Engineer: The starting design is a nanobody against a PaaI family thioesterase from Luteococcus.

Target: MGFNEHNGITVGDGPTVHMVADERVRNGSGSMHGGMFVALLDSAMGRAIRLRVGEGPVILTMQLSSTFLHKAHLGDELVATGEVVRLSRRTAFANGELVRASDGQVLAQAQGTFALRHLGGVGGGVDGSA

Nanobody: QVQLVESGGGLVQPGGSLRLSCAASGSDFPFDIVGWYRQAPGEQRESVASMSDDGSARYADSVKGRFTISRDNAKNTVALQMNSLKPEDTAVYYCHALHLRIRRSKAYWGQGTQVTVSS

Backbone model:
Amino acid sequence: MGFNEHNGITVGDGPTVHMVADERVRNGSGSMHGGMFVALLDSAMGRAIRLRVGEGPVILTMQLSSTFLHKAHLGDELVATGEVVRLSRRTAFANGELVRASDGQVLAQAQGTFALRHLGGVGGGVDGSA
Amino acid sequence: QVQLVESGGGLVQPGGSLRLSCAASGSDFPFDIVGWYRQAPGEQRESVASMSDDGSARYADSVKGRFTISRDNAKNTVALQMNSLKPEDTAVYYCHALHLRIRRSKAYWGQGTQVTVSS
């Protein structure tokens, strides 16, 4: 069981990632653990990049910065949306935004830098002399 | 402006079925997410089922296998087929829609329709 499946995180066909805040992710104050916000944002940004680049490259998070604005409560349906800001062959920059579906309130925002690793395309390594 | 209007609620015996429908009007269809929430007396409103623009659906654990959400973008409607109803399904059911726009996401609600499951 992978991380998303274990935590009830679902990925749509668009650049969105969904989750319902439940007991598995509750912190000691009765609200959702902030780390789960980051996981949703990272996945959504990665999804947005995947939609732009297709299934070829491996997408690796290099850096992610997030700002937590409001709590989520048990039962809230959460949706993270990713948006590609800039895309080059080896690097992608993206924004993410996490909202509560019921009222559209922004719970967290993120920006991130992602590496794109293109495997098996042109003779990997140095100059192809191998 | 967007309006959501529910229909199909009512009284039904345990084990029975109901089909809720929600008609949407306004210039912003299709929504990124449409869905159904419910609220029983003294409880918090909870998501029951939702569907993304791509047709993927999500359900609360308490209703999986019994409820089915569907949408018809041409008619701007969303429906909830509720089978094998139980007394604990008694609640006001609300149609819900969400437009996702970074910095400008907006949610819309219907007025609600009562579902009562009782002998």

With each chain numbered sequentially, how does it sit?

Analyst: It lies across several target strands and an adjoining loop. The nanobody's CDR2 meets target Thr10, Asp13 and His18, while its Tyr37, Ser47 and Ser50 hydrogen-bond to target Glu77. CDR3 reaches target Val79, Glu97 and the loop from Ala101 to Asp103. All structures and effects on binding here are a model's predictions, presumably reasonable but unmeasured.

Engineer: What does swapping the binder's serine 52 to threonine do?

Analyst: Predicted binding is essentially unchanged. Ser52 hydrogen-bonds to target His18, whereas threonine, with its extra methyl, packs against it. Binder Arg58 gains a hydrogen bond to target Thr10, so the changes may balance. The starting design remains the reference, the best so far.

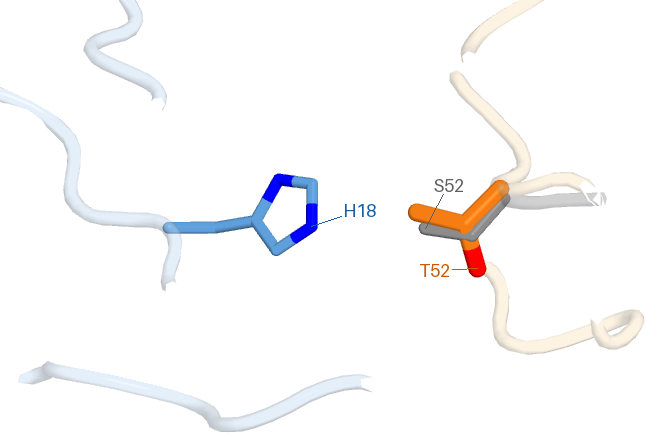
Serine 52 to threonine beside target His18, with the old side chain gray, the new one orange and the target blue. Dashes in these pictures mark polar contacts in a single prediction; the description keeps to bonds found in a majority of the models.

Engineer: And histidine 96 to leucine?

Analyst: The calculation disfavors it, so it is dropped. His96 rests against target Ala101 and Ser102 and hydrogen-bonds to the Ala101 backbone. With leucine, the model cannot place the binder reliably. Leucine's side chain cannot form that bond, which suggests this loop needs a polar partner.

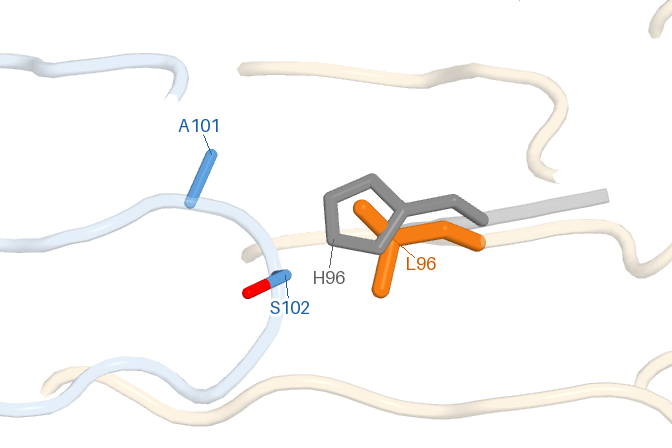
Histidine 96 to leucine, with target Ala101 and Ser102.

Engineer: What about arginine 103 to glycine?

Analyst: Predicted binding improves, making this the reference. Both residues hydrogen-bond to target Glu97 through their own backbone, so that link needs no side chain. Binder Ile102 loses its contact with target Glu83. Glycine may let CDR3 settle more comfortably, though the contacts don't establish that.

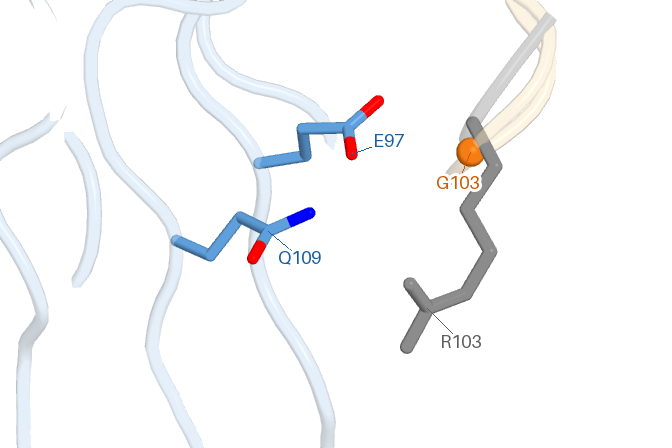
Arginine 103 to glycine, with target Glu97 and Gln109.

Engineer: Suppose we combine proline 30 to isoleucine, aspartate 32 to asparagine and serine 52 to threonine.

Analyst: That variant is more likely to bind, by the model, and all three swaps carry forward. Positions 30 and 32 have no consistent target contact before or after. Thr52 again trades a hydrogen bond for packing on target His18. Binder Arg58 gains hydrogen bonds to target Thr10 and the His18 backbone, and leans on Val20. Threonine alone was neutral earlier, so the CDR1 swaps may help indirectly, but neither is isolated.

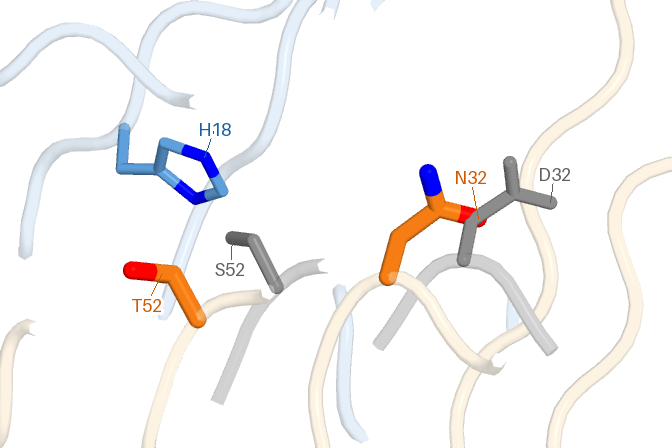
Serine 52 to threonine and aspartate 32 to asparagine, with target His18.

Engineer: How about aspartate 53 to lysine with arginine 104 to glutamate?

Analyst: The calculation favors the pair, which becomes the reference. Binder Asp53 hydrogen-bonds to the backbone of target Asp13, but puts two negative charges close together. Lys53 packs against Asp13 instead, plausibly relieving repulsion. Neither residue at 104 holds a target contact, though its share cannot be separated. The gain comes despite binder Ile33, Ser50 and Thr52 losing interactions with target Val79, Glu77 and His18, respectively.

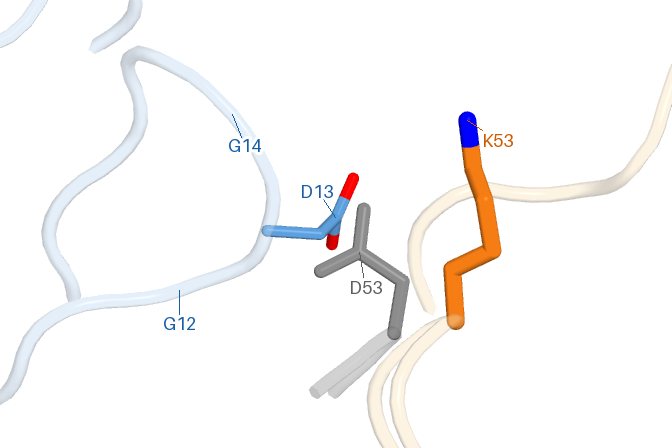
Aspartate 53 to lysine, with target Gly12, Asp13 and Gly14.

Engineer: Take threonine 52 to serine, aspartate 54 to glutamate and serine 105 to arginine.

Analyst: Predicted binding is much weaker, and the reference stays. All three positions previously only graze the target, as Ser52 still does. Glu54 now presses on target Asp13 and Gly14, while Arg105 forms a salt bridge with target Glu97. However, binder Lys53 loses target Asp13, and His96 loses its hold on target Ser102. Those losses, or crowding an acid against Asp13, may outweigh the salt bridge.

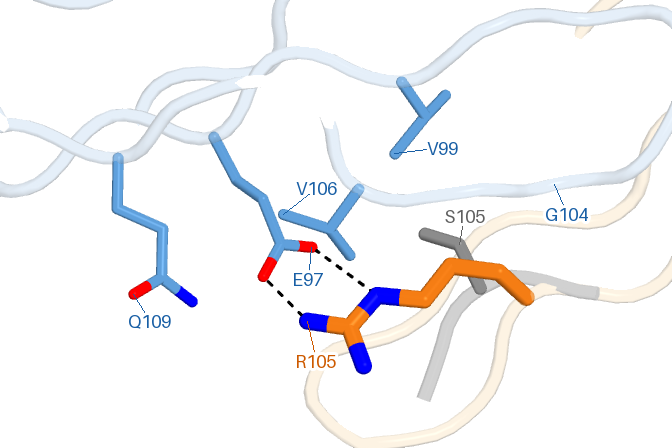
Serine 105 to arginine, with target Glu97, Val99, Gly104, Val106 and Gln109.

Engineer: Does histidine 99 to tyrosine matter?

Analyst: It is predicted to be harmless, without earning a place in the reference. Neither side chain steadily engages the target. Binder Arg58 slips off target Val20 at little apparent cost.

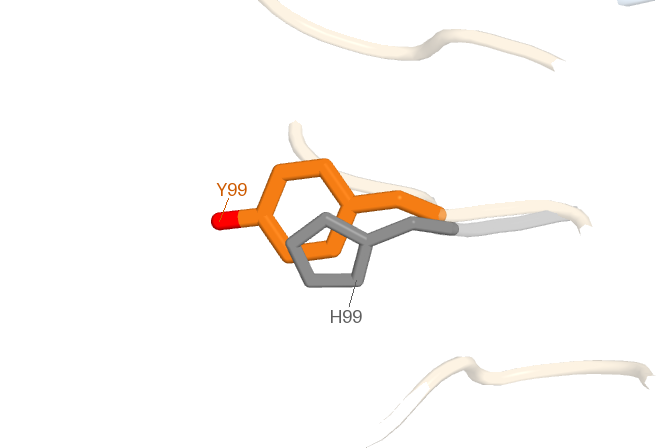
Histidine 99 to tyrosine, with no target residue near enough to draw.

Engineer: What happens with serine 50 to arginine, leucine 98 to tyrosine and serine 105 to leucine?

Analyst: The model finds this far less likely to bind, and it is set aside. In the reference, Leu98 sits against target Ala101, Ser50 brushes target Glu77, and Ser105 skims target Glu97, Val99 and Gly104. The variant has no dependable docked arrangement. Every swap adds bulk, so crowding is possible, but no single culprit emerges.

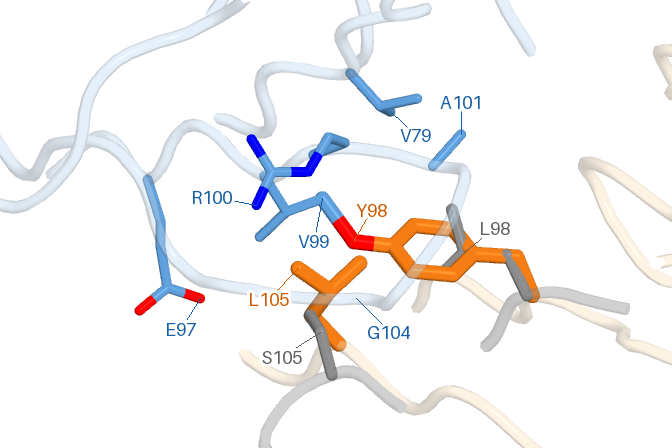
Leucine 98 to tyrosine and serine 105 to leucine, with target Val79, Glu97, Val99, Ala101 and neighbors.

Engineer: And serine 56 to threonine?

Analyst: Predicted binding hardly moves, and serine stays. Neither residue keeps in contact with the target, so the added methyl presumably has nothing to pack against.

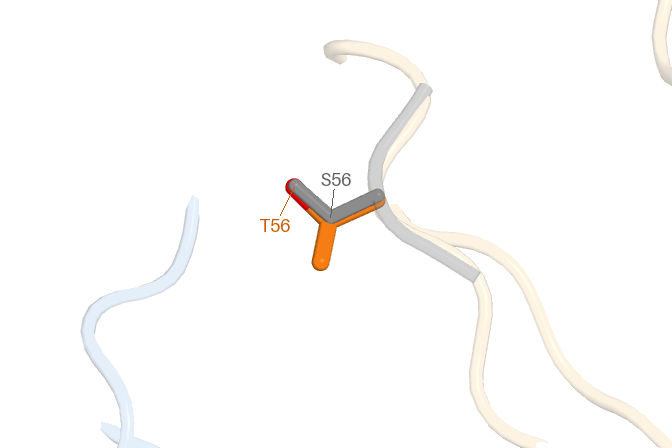
Serine 56 to threonine, with no target residue within drawing range.

Engineer: What does serine 50 to tryptophan do?

Analyst: It is predicted to be harmful and is not kept. Where serine just reaches target Glu77, tryptophan hydrogen-bonds to it and packs against both it and target His18. Binder Ser47 also bonds to Glu77. These added contacts don't explain the decline; perhaps the large ring disturbs the wider fit.

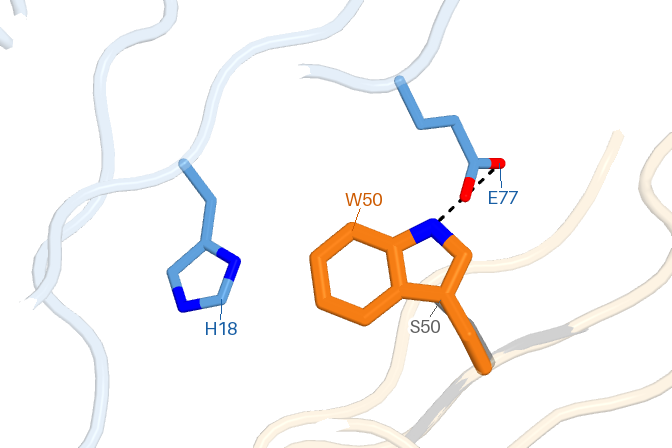
Serine 50 to tryptophan, with target His18 and Glu77.

Engineer: Consider leucine 98 to alanine, leucine 100 to phenylalanine and serine 105 to glycine.

Analyst: The calculation strongly disfavors them, leaving the reference in place. Phe100 extends leucine's contact with target Val79 to Val99 and Ala101. But Ala98 scarcely reaches target Ala101, Gly105 gives up serine's light contacts, and binder His96 loses its bond to the target Ser102 backbone. A looser grip on that loop may outweigh the contacts gained at target His18 and Glu77.

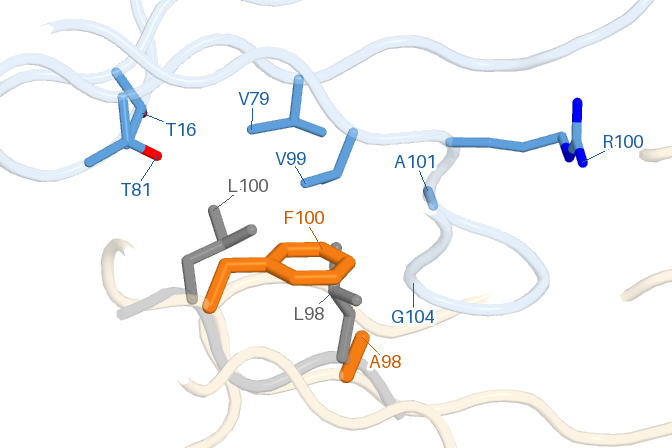
Leucine 100 to phenylalanine and leucine 98 to alanine, with target Val79, Val99, Ala101 and neighbors.

Engineer: How do serine 50 to tyrosine, leucine 98 to methionine and alanine 107 to serine fare?

Analyst: Predicted binding is sharply reduced, so none carries forward. Tyr50 packs on target Glu77 and His18, hydrogen-bonding to the latter. Met98 adds target Val99 to leucine's Ala101 contact. Ser107 stays against target Asp103 and bonds to the backbone of Ala101 and Ser102. Meanwhile binder His96 loses target Ser102, and Arg58 loses target Val20. The new contacts may be displacing more useful ones.

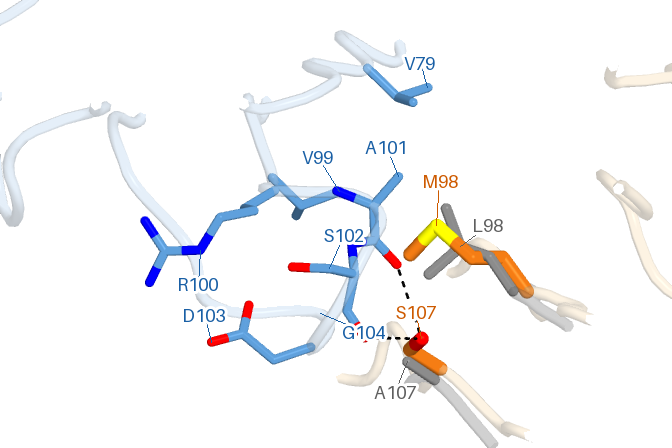
Alanine 107 to serine and leucine 98 to methionine, with target Val99, Ala101, Ser102, Asp103 and neighbors.

Engineer: What about glycine 103 to proline with alanine 107 to aspartate?

Analyst: By the model, binding becomes much less likely, and the pair is dropped. Gly103 has a backbone hydrogen bond to target Glu97, and Ala107 lies against target Asp103; the variant yields no trustworthy placement. Proline restricts the backbone and lacks an amide hydrogen, while aspartate would bring like charges together. Either could be responsible.

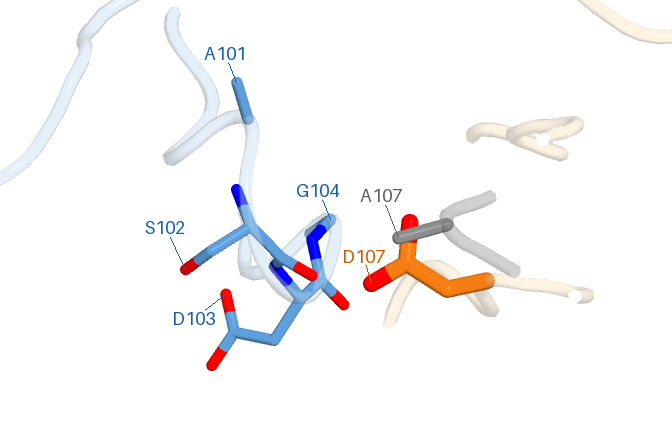
Alanine 107 to aspartate, with the target loop from Ala101 to Gly104.

Engineer: And serine 56 to isoleucine with arginine 101 to lysine?

Analyst: Predicted binding is about the same, so the reference holds. Ile56 just grazes target Val11, where serine has no lasting contact. Lys101 keeps arginine's charge and its faint touch on target Glu97. Both positions seem peripheral.

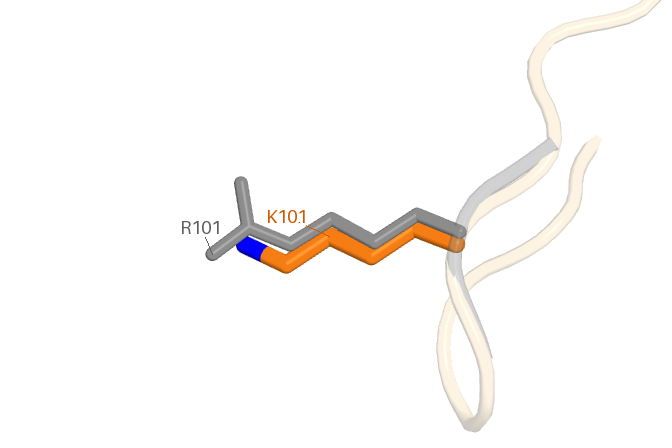
Arginine 101 to lysine, with no target residue close enough to show.

Engineer: What of isoleucine 33 to threonine, leucine 100 to valine and alanine 107 to lysine?

Analyst: Together they are predicted to be very harmful. The original side chains pack on target His18, Val79 and Asp103, respectively, but the variant cannot be positioned with confidence. Threonine and valine offer less hydrophobic surface, and lysine may be too long despite complementing Asp103's charge. Their effects cannot be separated.

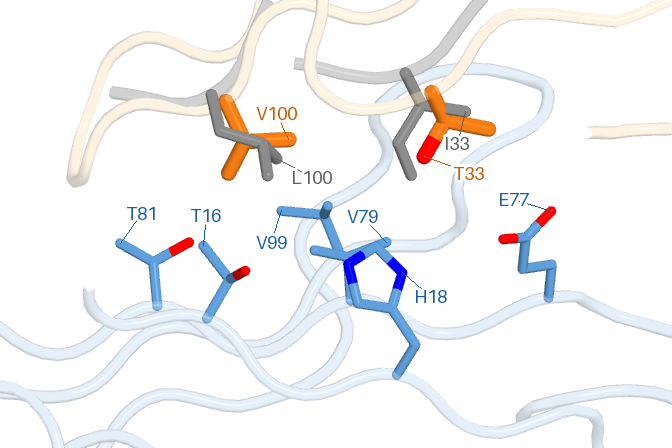
Leucine 100 to valine and isoleucine 33 to threonine, with target His18, Val79 and neighbors.

Engineer: Which design comes out best?

Analyst: The reference carrying Ile30, Asn32, Thr52, Lys53, Gly103 and Glu104. Its predicted binding is much stronger than at the start, with moderate confidence in the interface.

Final sequence: QVQLVESGGGLVQPGGSLRLSCAASGSDFIFNIVGWYRQAPGEQRESVASMTKDGSARYADSVKGRFTISRDNAKNTVALQMNSLKPEDTAVYYCHALHLRIGESKAYWGQGTQVTVSS

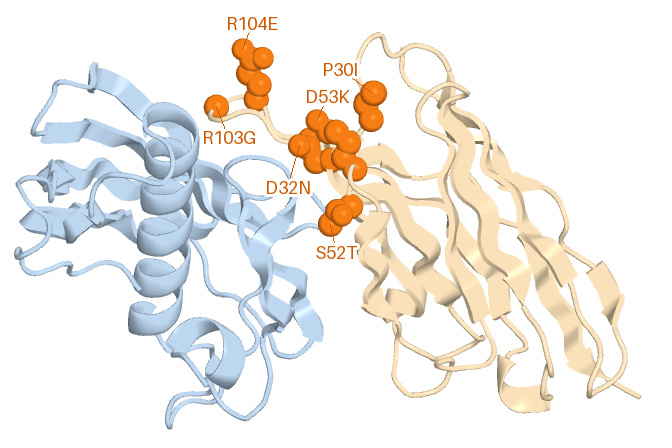
The final complex, with the target pale blue, the binder pale orange and changed side chains as orange spheres.

Engineer: So what does this target want from a binder?

Analyst: The predictions favor a firm hold on the target's Ala101 to Asp103 loop. Binder His96 and Trp109 hydrogen-bond to its backbone, with Tyr37, Leu98 and a small Ala107 packed alongside. Hydrophobic binder residues cover the strands: Ile33 on target His18, Leu100 on Val79, and Ile102 on Thr81, Gly96 and Glu97. Binder Gly103 supplies a backbone bond to target Glu97, Arg58 engages target Thr10 and Val20, and Lys53 suits the acidic target Asp13.

They disfavor leucine at binder position 96 and tryptophan at 50. Less certainly, since the evidence comes from combined swaps, they argue against acids facing target Asp13 or Asp103, proline at binder 103, and replacing binder Leu98, Leu100, Ser105 or Ala107. Extra contacts bring no predicted gain in variants where His96 loses its bond to target Ser102.